# Side-chain swaps in a minibinder against a Marinoscillum lipid-binding hydrolase

The target was a lipid-binding hydrolase from Marinoscillum, possibly a single domain of it.

Target sequence: MKNPIQLLSLCLLTLALFSCSEDPDDVKVVDQKGMLTVDISGTSTMNFEDDTLTAYTHAGLFIVKASDLEENNIWIMMDMTQIDNMIGEHTVARTGAEVQINFNLGDGSNYYSATTGVVTVTKYDETFIKGTFSFDAIDAGDASATISATNGQFESTIY

Starting minibinder, the first reference: QKLSEASKEFVEFLRKFMKEIFDAFQELIAFLFRRGFITEEEEDEMKEIMKKSKKEFYKLLKKLQ

Predicted starting complex, target first:
Amino acid sequence: MKNPIQLLSLCLLTLALFSCSEDPDDVKVVDQKGMLTVDISGTSTMNFEDDTLTAYTHAGLFIVKASDLEENNIWIMMDMTQIDNMIGEHTVARTGAEVQINFNLGDGSNYYSATTGVVTVTKYDETFIKGTFSFDAIDAGDASATISATNGQFESTIY
Amino acid sequence: QKLSEASKEFVEFLRKFMKEIFDAFQELIAFLFRRGFITEEEEDEMKEIMKKSKKEFYKLLKKLQ
Repeated sequence: MKNPIQLLSLCLLTLALFSCSEDPDDVKVVDQKGMLTVDISGTSTMNFEDDTLTAYTHAGLFIVKASDLEENNIWIMMDMTQIDNMIGEHTVARTGAEVQINFNLGDGSNYYSATTGVVTVTKYDETFIKGTFSFDAIDAGDASATISATNGQFESTIY
Repeated sequence: QKLSEASKEFVEFLRKFMKEIFDAFQELIAFLFRRGFITEEEEDEMKEIMKKSKKEFYKLLKKLQ
């Protein structure tokens, strides 16, 4: 029982079996109009631009998820149980804040968790969200691997 | 060269299928952490496992192509 890779493989297989419940993978995304862009600098450097974009609520989290053509992905997760008004400025931190942001490289080389930042929602209703964001983040396994995300913008229809 | 178009279709199916699983696991980890079911250190450990699993999966995909 000292092989964490073996344990993870078992967990992934178990999750895969339970994930066969035909959860529609945001089928409404086909009709979605939106965009997300952000400039990433630091250990990873790119001008991120979405290829796919989804905005939805699940289990009390409002989630904006975007992936680019290289399968790099960003997850903006806003805790609706703590946010009184979606319009406005919301603090990003790993703990103790209304918003969490993760940025992960498609090749699996880095999984960044934001440690500081802000998301500003400028438009929000039952069908649409628009905002801006910026953050600093650290890789899960290597605190010397860091990025800054600047000039973040998003807008999307909501499912 | 005998790996035909059917083999390419299988590789593409497998890539898309595993992407869905990786995305679902990422959402699960984030939810567990946000709700306090796992600690920051446990989240980091799970993310490290995700990194290794994804790297191994893409290595396997390259061998199939």

All structures and binding effects were predicted from computer models of the interface, and none was measured.

(1) The mutant carrying Arg15→Lys, Gln26→Arg and Lys51→Leu underperformed severely in silico and was discarded. In the reference, binder Gln26 lay against target Trp75, Lys51 formed a salt bridge with target Asp139, and Arg15 only grazed target Glu71. The mutant yielded no reliable pose, so its contacts could not be read and no single swap could be blamed.

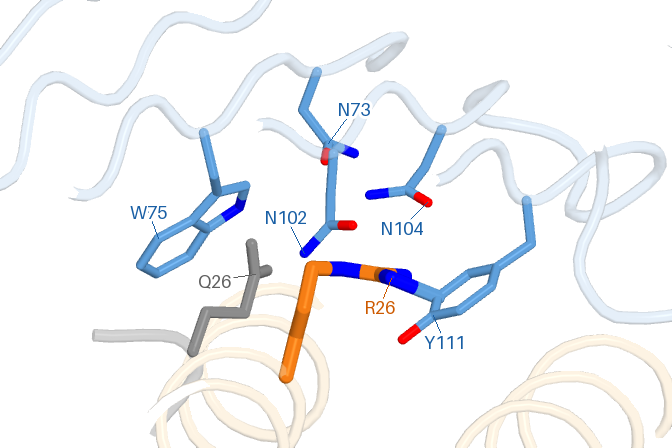
Gln26→Arg near target Asn73, Trp75 and Asn104, with the old side chain gray, the new one orange and target residues blue, as in all close-ups. These views use one predicted model apiece and draw its polar contacts as dashes; the description keeps to bonds found in a majority of the models.

(2) With Gln26→Lys, Ala30→Gly and Glu40→Lys, predicted affinity fell sharply, and the reference stayed. Again no binding mode could be assigned with confidence. Binder Ala30 had rested on target Met77, and Glu40 had paired with target Arg94. Glycine removes that packing and tends to destabilize helices, while lysine at 40 could repel the arginine. Either might have contributed, as might Lys26.

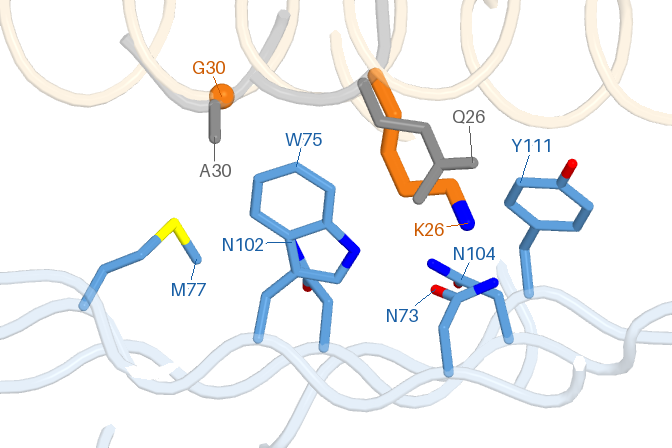
Gln26→Lys and Ala30→Gly near target Trp75 and Met77, with the mutant laid onto the earlier design's pose.

(3) Phe33→His, Arg34→Met and Lys51→Met were together predicted to strengthen binding, and this mutant became the reference. In a shifted pose, binder His33 kept the phenylalanine's packing on target Arg94 and Thr95 and added hydrogen bonds to Thr95 and the Arg94 backbone. Met34 gave up the arginine's polar bonds, including a salt bridge to target Asp79, but reached the hydrophobic target residues Leu61 and Met77. Met51 lost the bridge to target Asp139 and lay against target Asn104 and Tyr111. Nonpolar packing may have outweighed the lost ion pairs, although the swaps were not tested separately.

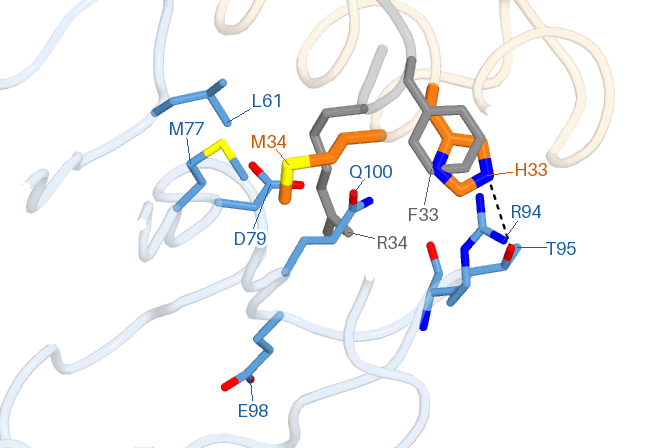
Arg34→Met and Phe33→His among target Leu61, Met77, Asp79, Arg94, Thr95 and Gln100.

(4) Lys19→Asn with Glu40→Met was predicted to be neutral and was not kept. Binder Asn19 hydrogen-bonded to target Glu71, which the lysine had hardly reached. Met40 still packed on target Arg94, but both this position and binder His33 lost their hydrogen bonds to target Thr95. Gains and losses may have cancelled, or neither mattered much.

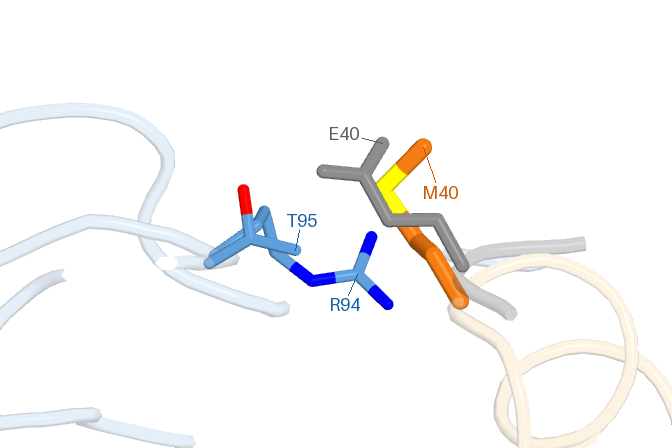
Glu40→Met beside target Arg94 and Thr95.

(5) Glu56→Trp left predicted affinity essentially unchanged, and the reference was retained. Although the pose moved, neither side chain at this position in the binder's second helix made lasting contact with the target. The large aromatic ring apparently had nothing to pack against.

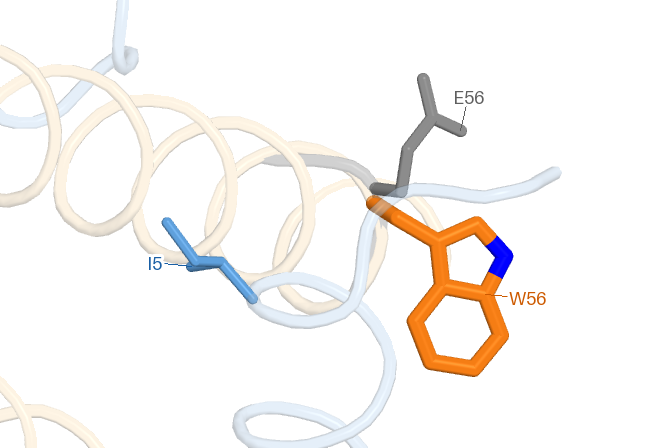
Glu56→Trp, shown with target Ile5.

(6) The combination of Phe31→Asp, Lys47→Met and Lys54→Ala was predicted to be strongly deleterious and was dropped. Binder Phe31 had covered target Ala59 and Leu61, whereas Asp31 touched only Leu61, placing a charge against a nonpolar side chain at a probable cost. Met47 lost the lysine's hydrogen bonds to target Asn102 and Ser113, and position 54 had little contact to lose. Binder Arg35 also lost its salt bridge to target Asp79. The damage could not be assigned to one swap.

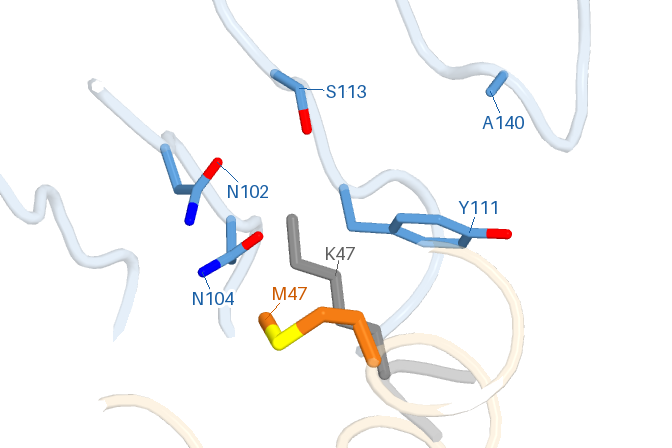
Lys47→Met near target Asn102, Asn104, Tyr111 and Ser113.

(7) The mutant with Glu27→Leu and Lys55→Asp underperformed in silico and was set aside. Binder Glu27 had hydrogen-bonded to Tyr56 and His58 on a target strand. Leu27 packed on target Ile63, Trp75 and Met77 but could make neither bond, and the pose shifted. Since binder Lys55 had only brushed target Asp107, the missing polar group at 27 was the likelier cause, though repulsion between the aspartates was also possible.

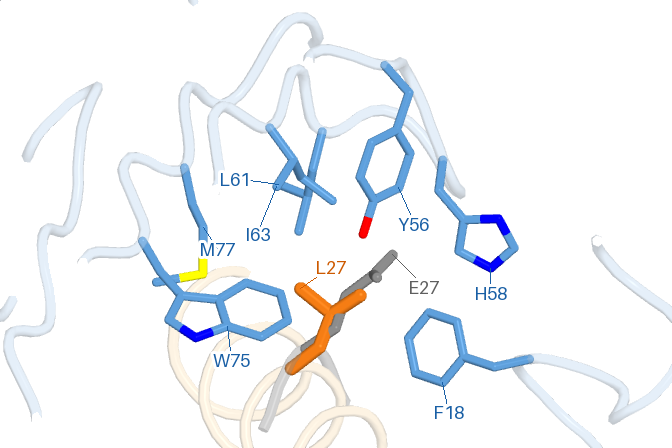
Glu27→Leu among target Tyr56, His58, Ile63, Trp75 and Met77.

(8) Gln26→Trp, Arg35→Ser and Asp44→Tyr were predicted to weaken binding greatly, and none was carried forward. No dependable pose emerged. The swaps removed the salt bridges from binder Arg35 to target Asp79 and from binder Asp44 to target Arg94, and put a bulky ring where glutamine had fitted against target Trp75. Their separate effects remained unknown.

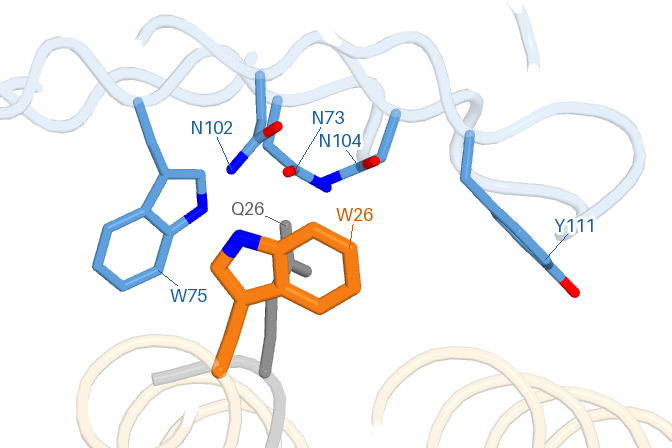
Gln26→Trp near target Asn73, Trp75, Asn104 and Tyr111.

(9) Lys47→Ala alone was predicted to boost binding and gave the new reference. The binder's lysine had hydrogen-bonded to target Asn102 and Ser113, but it also held a positive charge close to target Arg94. Ala47 packed on target Tyr111, and as the pose adjusted, binder Gln26 and Ile29 met the same ring, with Gln26 also bonding to target Asn104. Relief of repulsion probably helped, as did room for the tyrosine, which the longer methionine of mutant 6 may not have provided.

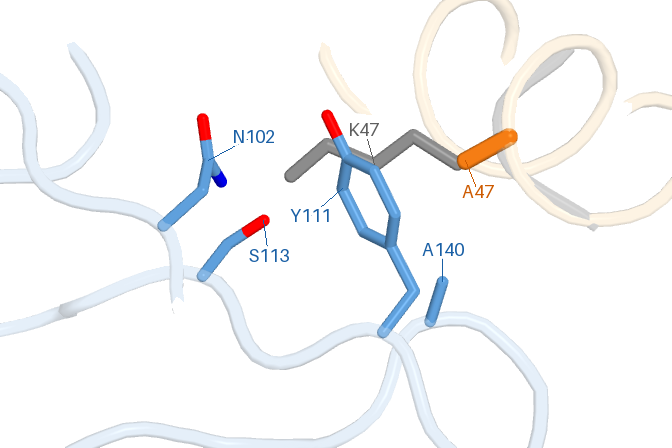
Lys47→Ala near target Asn102, Tyr111, Ser113 and Ala140.

(10) Predicted affinity rose with Gln26→Glu and Glu40→Asp, and both swaps entered the reference. Binder Glu26 kept the hydrogen bonds to target Trp75 and Asn104 and added one to target Asn73, which binder Lys19 and Asp23 now also engaged. A carboxylate plausibly suits this cluster because indole and amide NH groups can all donate to it. Asp40 preserved the glutamate's contacts with target Arg94 and Thr95 and formed a salt bridge with the arginine. This comparison did not separate the two contributions.

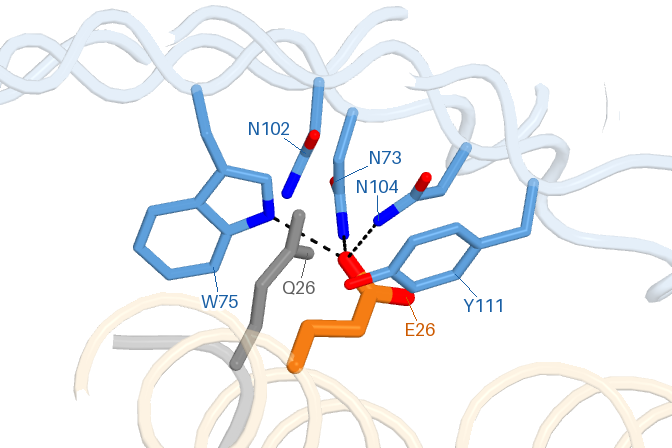
Gln26→Glu among target Asn73, Trp75, Asn104 and Tyr111.

(11) Tyr58→Met made no appreciable difference in silico and was not adopted. Binder Tyr58 had hydrogen-bonded to target Glu71 and rested on the target loop at Gly106 and Asp107, which methionine only skimmed. These contacts therefore seemed to contribute little.

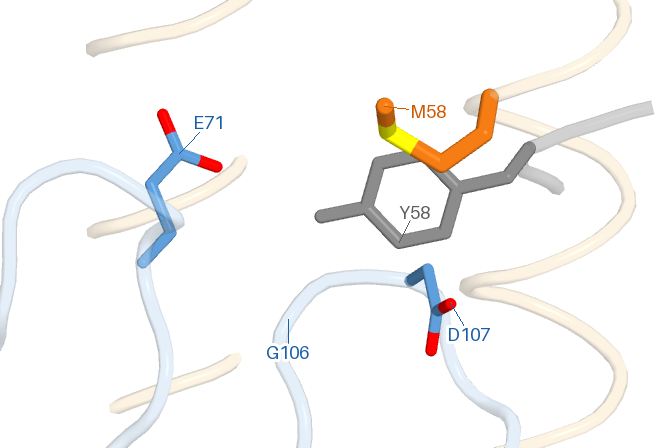
Tyr58→Met near target Glu71, Gly106 and Asp107.

(12) For Phe13→Ile, the predicted effect was neutral, so phenylalanine stayed. Neither residue at this site in the binder's first helix touched the target consistently, which probably explained the tolerance.

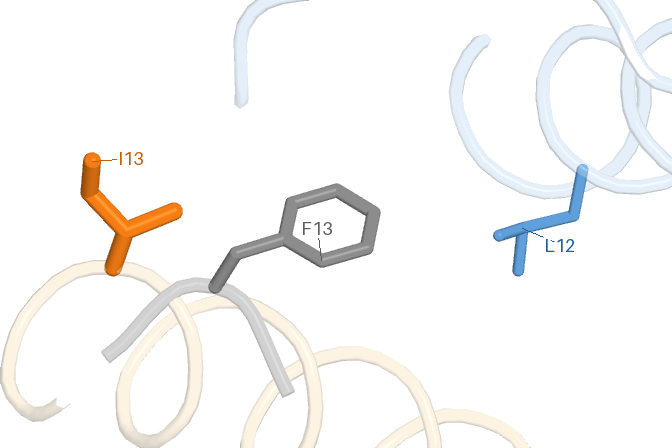
Phe13→Ile, shown with target Leu12.

(13) The mutant bearing Glu27→Gln and Glu48→Lys matched the reference in silico and did not replace it. Binder Gln27 lost the bond to target His58 but kept the one to target Tyr56, along with packing on target Trp75. Position 48 lay against target Gly141 with either charge. Read alongside the leucine of mutant 7, this suggested that hydrogen bonding mattered more at 27 than negative charge.

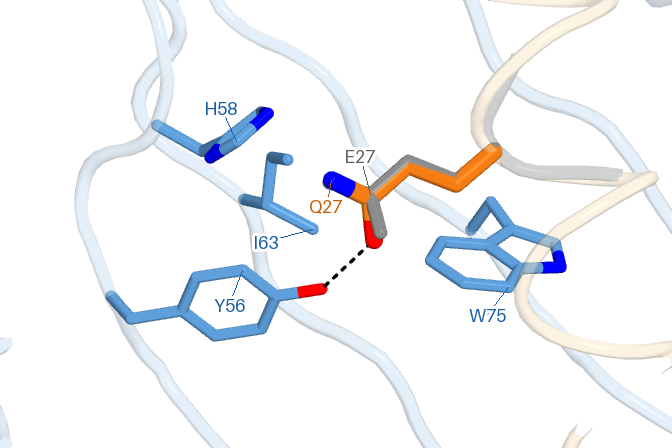
Glu27→Gln among target Tyr56, His58, Ile63 and Trp75.

(14) Arg35→Phe was predicted to leave binding about the same, and arginine was retained. Binder Phe35 gave up the salt bridge to target Asp79 and a hydrogen bond to the target Ala59 backbone, while still packing on target Leu61. The ion pair thus appeared dispensable, at least when a large side chain covered the leucine.

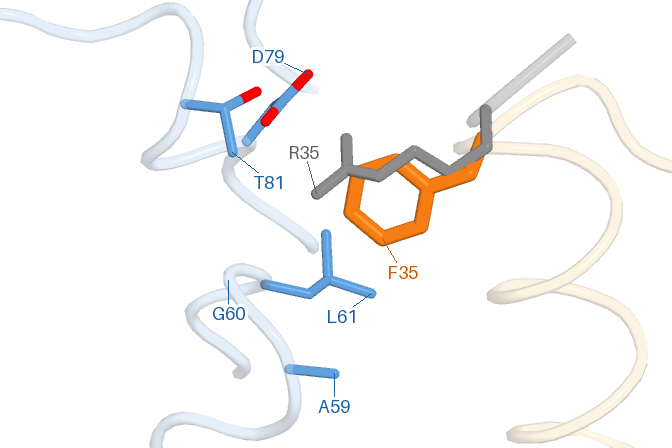
Arg35→Phe near target Ala59, Leu61 and Asp79.

(15) Met34→Asn with Lys54→Tyr was predicted to diminish binding substantially, and the pair was discarded. Binder Met34 had spanned target Leu61, Met77, Asp79, Val99 and Gln100, of which the short, polar asparagine reached only Gln100. Tyr54 lost the lysine's hydrogen bond to the target Leu105 backbone and made only glancing contacts. Uncovering the hydrophobic patch was a plausible cause, consistent with mutant 3, but a cost at 54 could not be excluded.

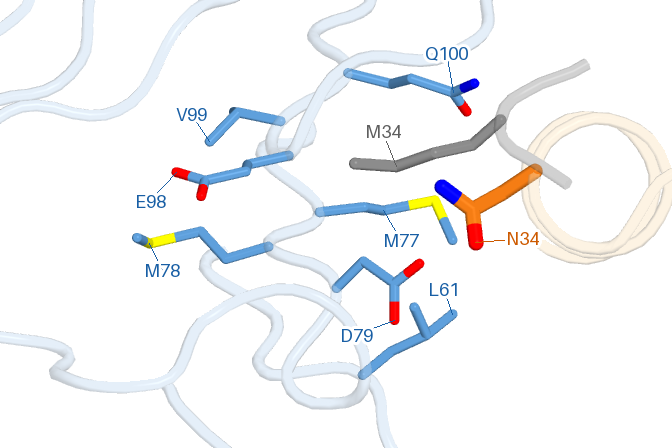
Met34→Asn among target Leu61, Met77, Asp79, Val99 and Gln100.

(16) After Phe17→Glu and Asp40→Glu, predicted affinity held level, and the reference stood. Binder position 17 had no persistent target contact in either form, and Glu40 reproduced the aspartate's interactions with target Arg94 and Thr95. The two acids appeared interchangeable, which pointed indirectly to Glu26 as the main source of the gain in mutant 10.

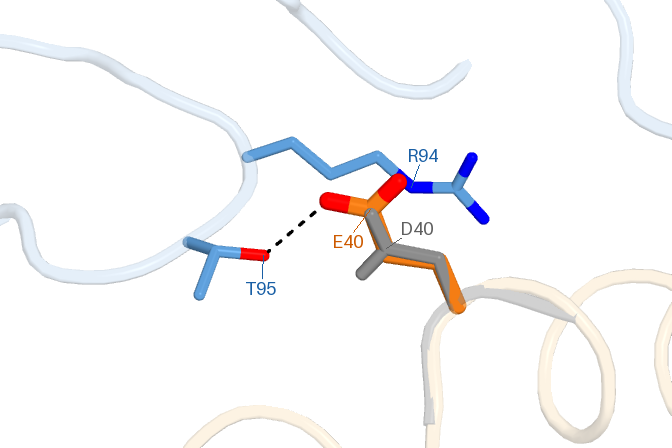
Asp40→Glu beside target Arg94 and Thr95, with the old binder laid onto the new pose.

The best design overall was mutant 10, which combined Gln26→Glu, Phe33→His, Arg34→Met, Glu40→Asp, Lys47→Ala and Lys51→Met. It far outperformed the starting minibinder in silico, and its interface was modelled with confidence.

Final sequence: QKLSEASKEFVEFLRKFMKEIFDAFEELIAFLHMRGFITDEEEDEMAEIMMKSKKEFYKLLKKLQ

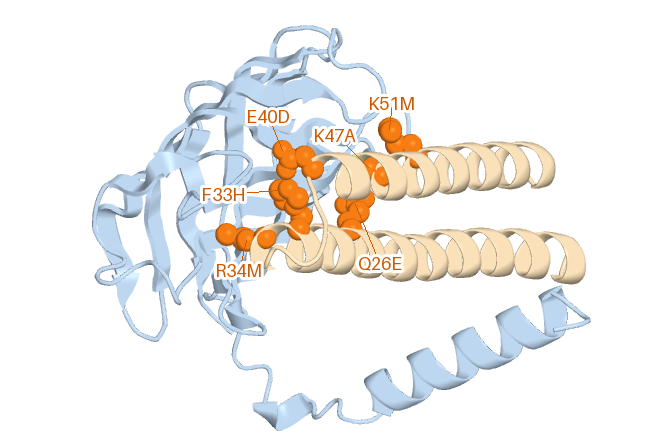
The whole final complex, with the target pale blue, the binder pale orange and side chains that differ from the start as orange spheres.

The predictions favored a first helix that matched both the polar and nonpolar parts of the target's strands. This meant glutamate at binder position 26 for target Asn73, Trp75 and Asn104, glutamate or glutamine at 27 for target Tyr56, and a long hydrophobic side chain at 34 for target Leu61, Met77 and Val99. The best design also had Ala30 on target Met77, Phe31 on target Ala59 and His33 against target Arg94.

On the second helix, the models favored a small, uncharged residue at 47, with Met51 also packing on target Tyr111. Acids at binder 40, 43 and 44 paired with target Arg94, although methionine was tolerated at 40. Binder positions 13, 17, 35, 48, 56 and 58 accepted swaps with little predicted effect.

The predictions argued against lysine near target Arg94, basic or bulky residues at binder 26, glycine at 30, a purely nonpolar residue at 27, and short polar or charged side chains at 31 and 34. Only the penalty for Lys47 was shown by a single swap, and the other cautions were inferred from combined mutants.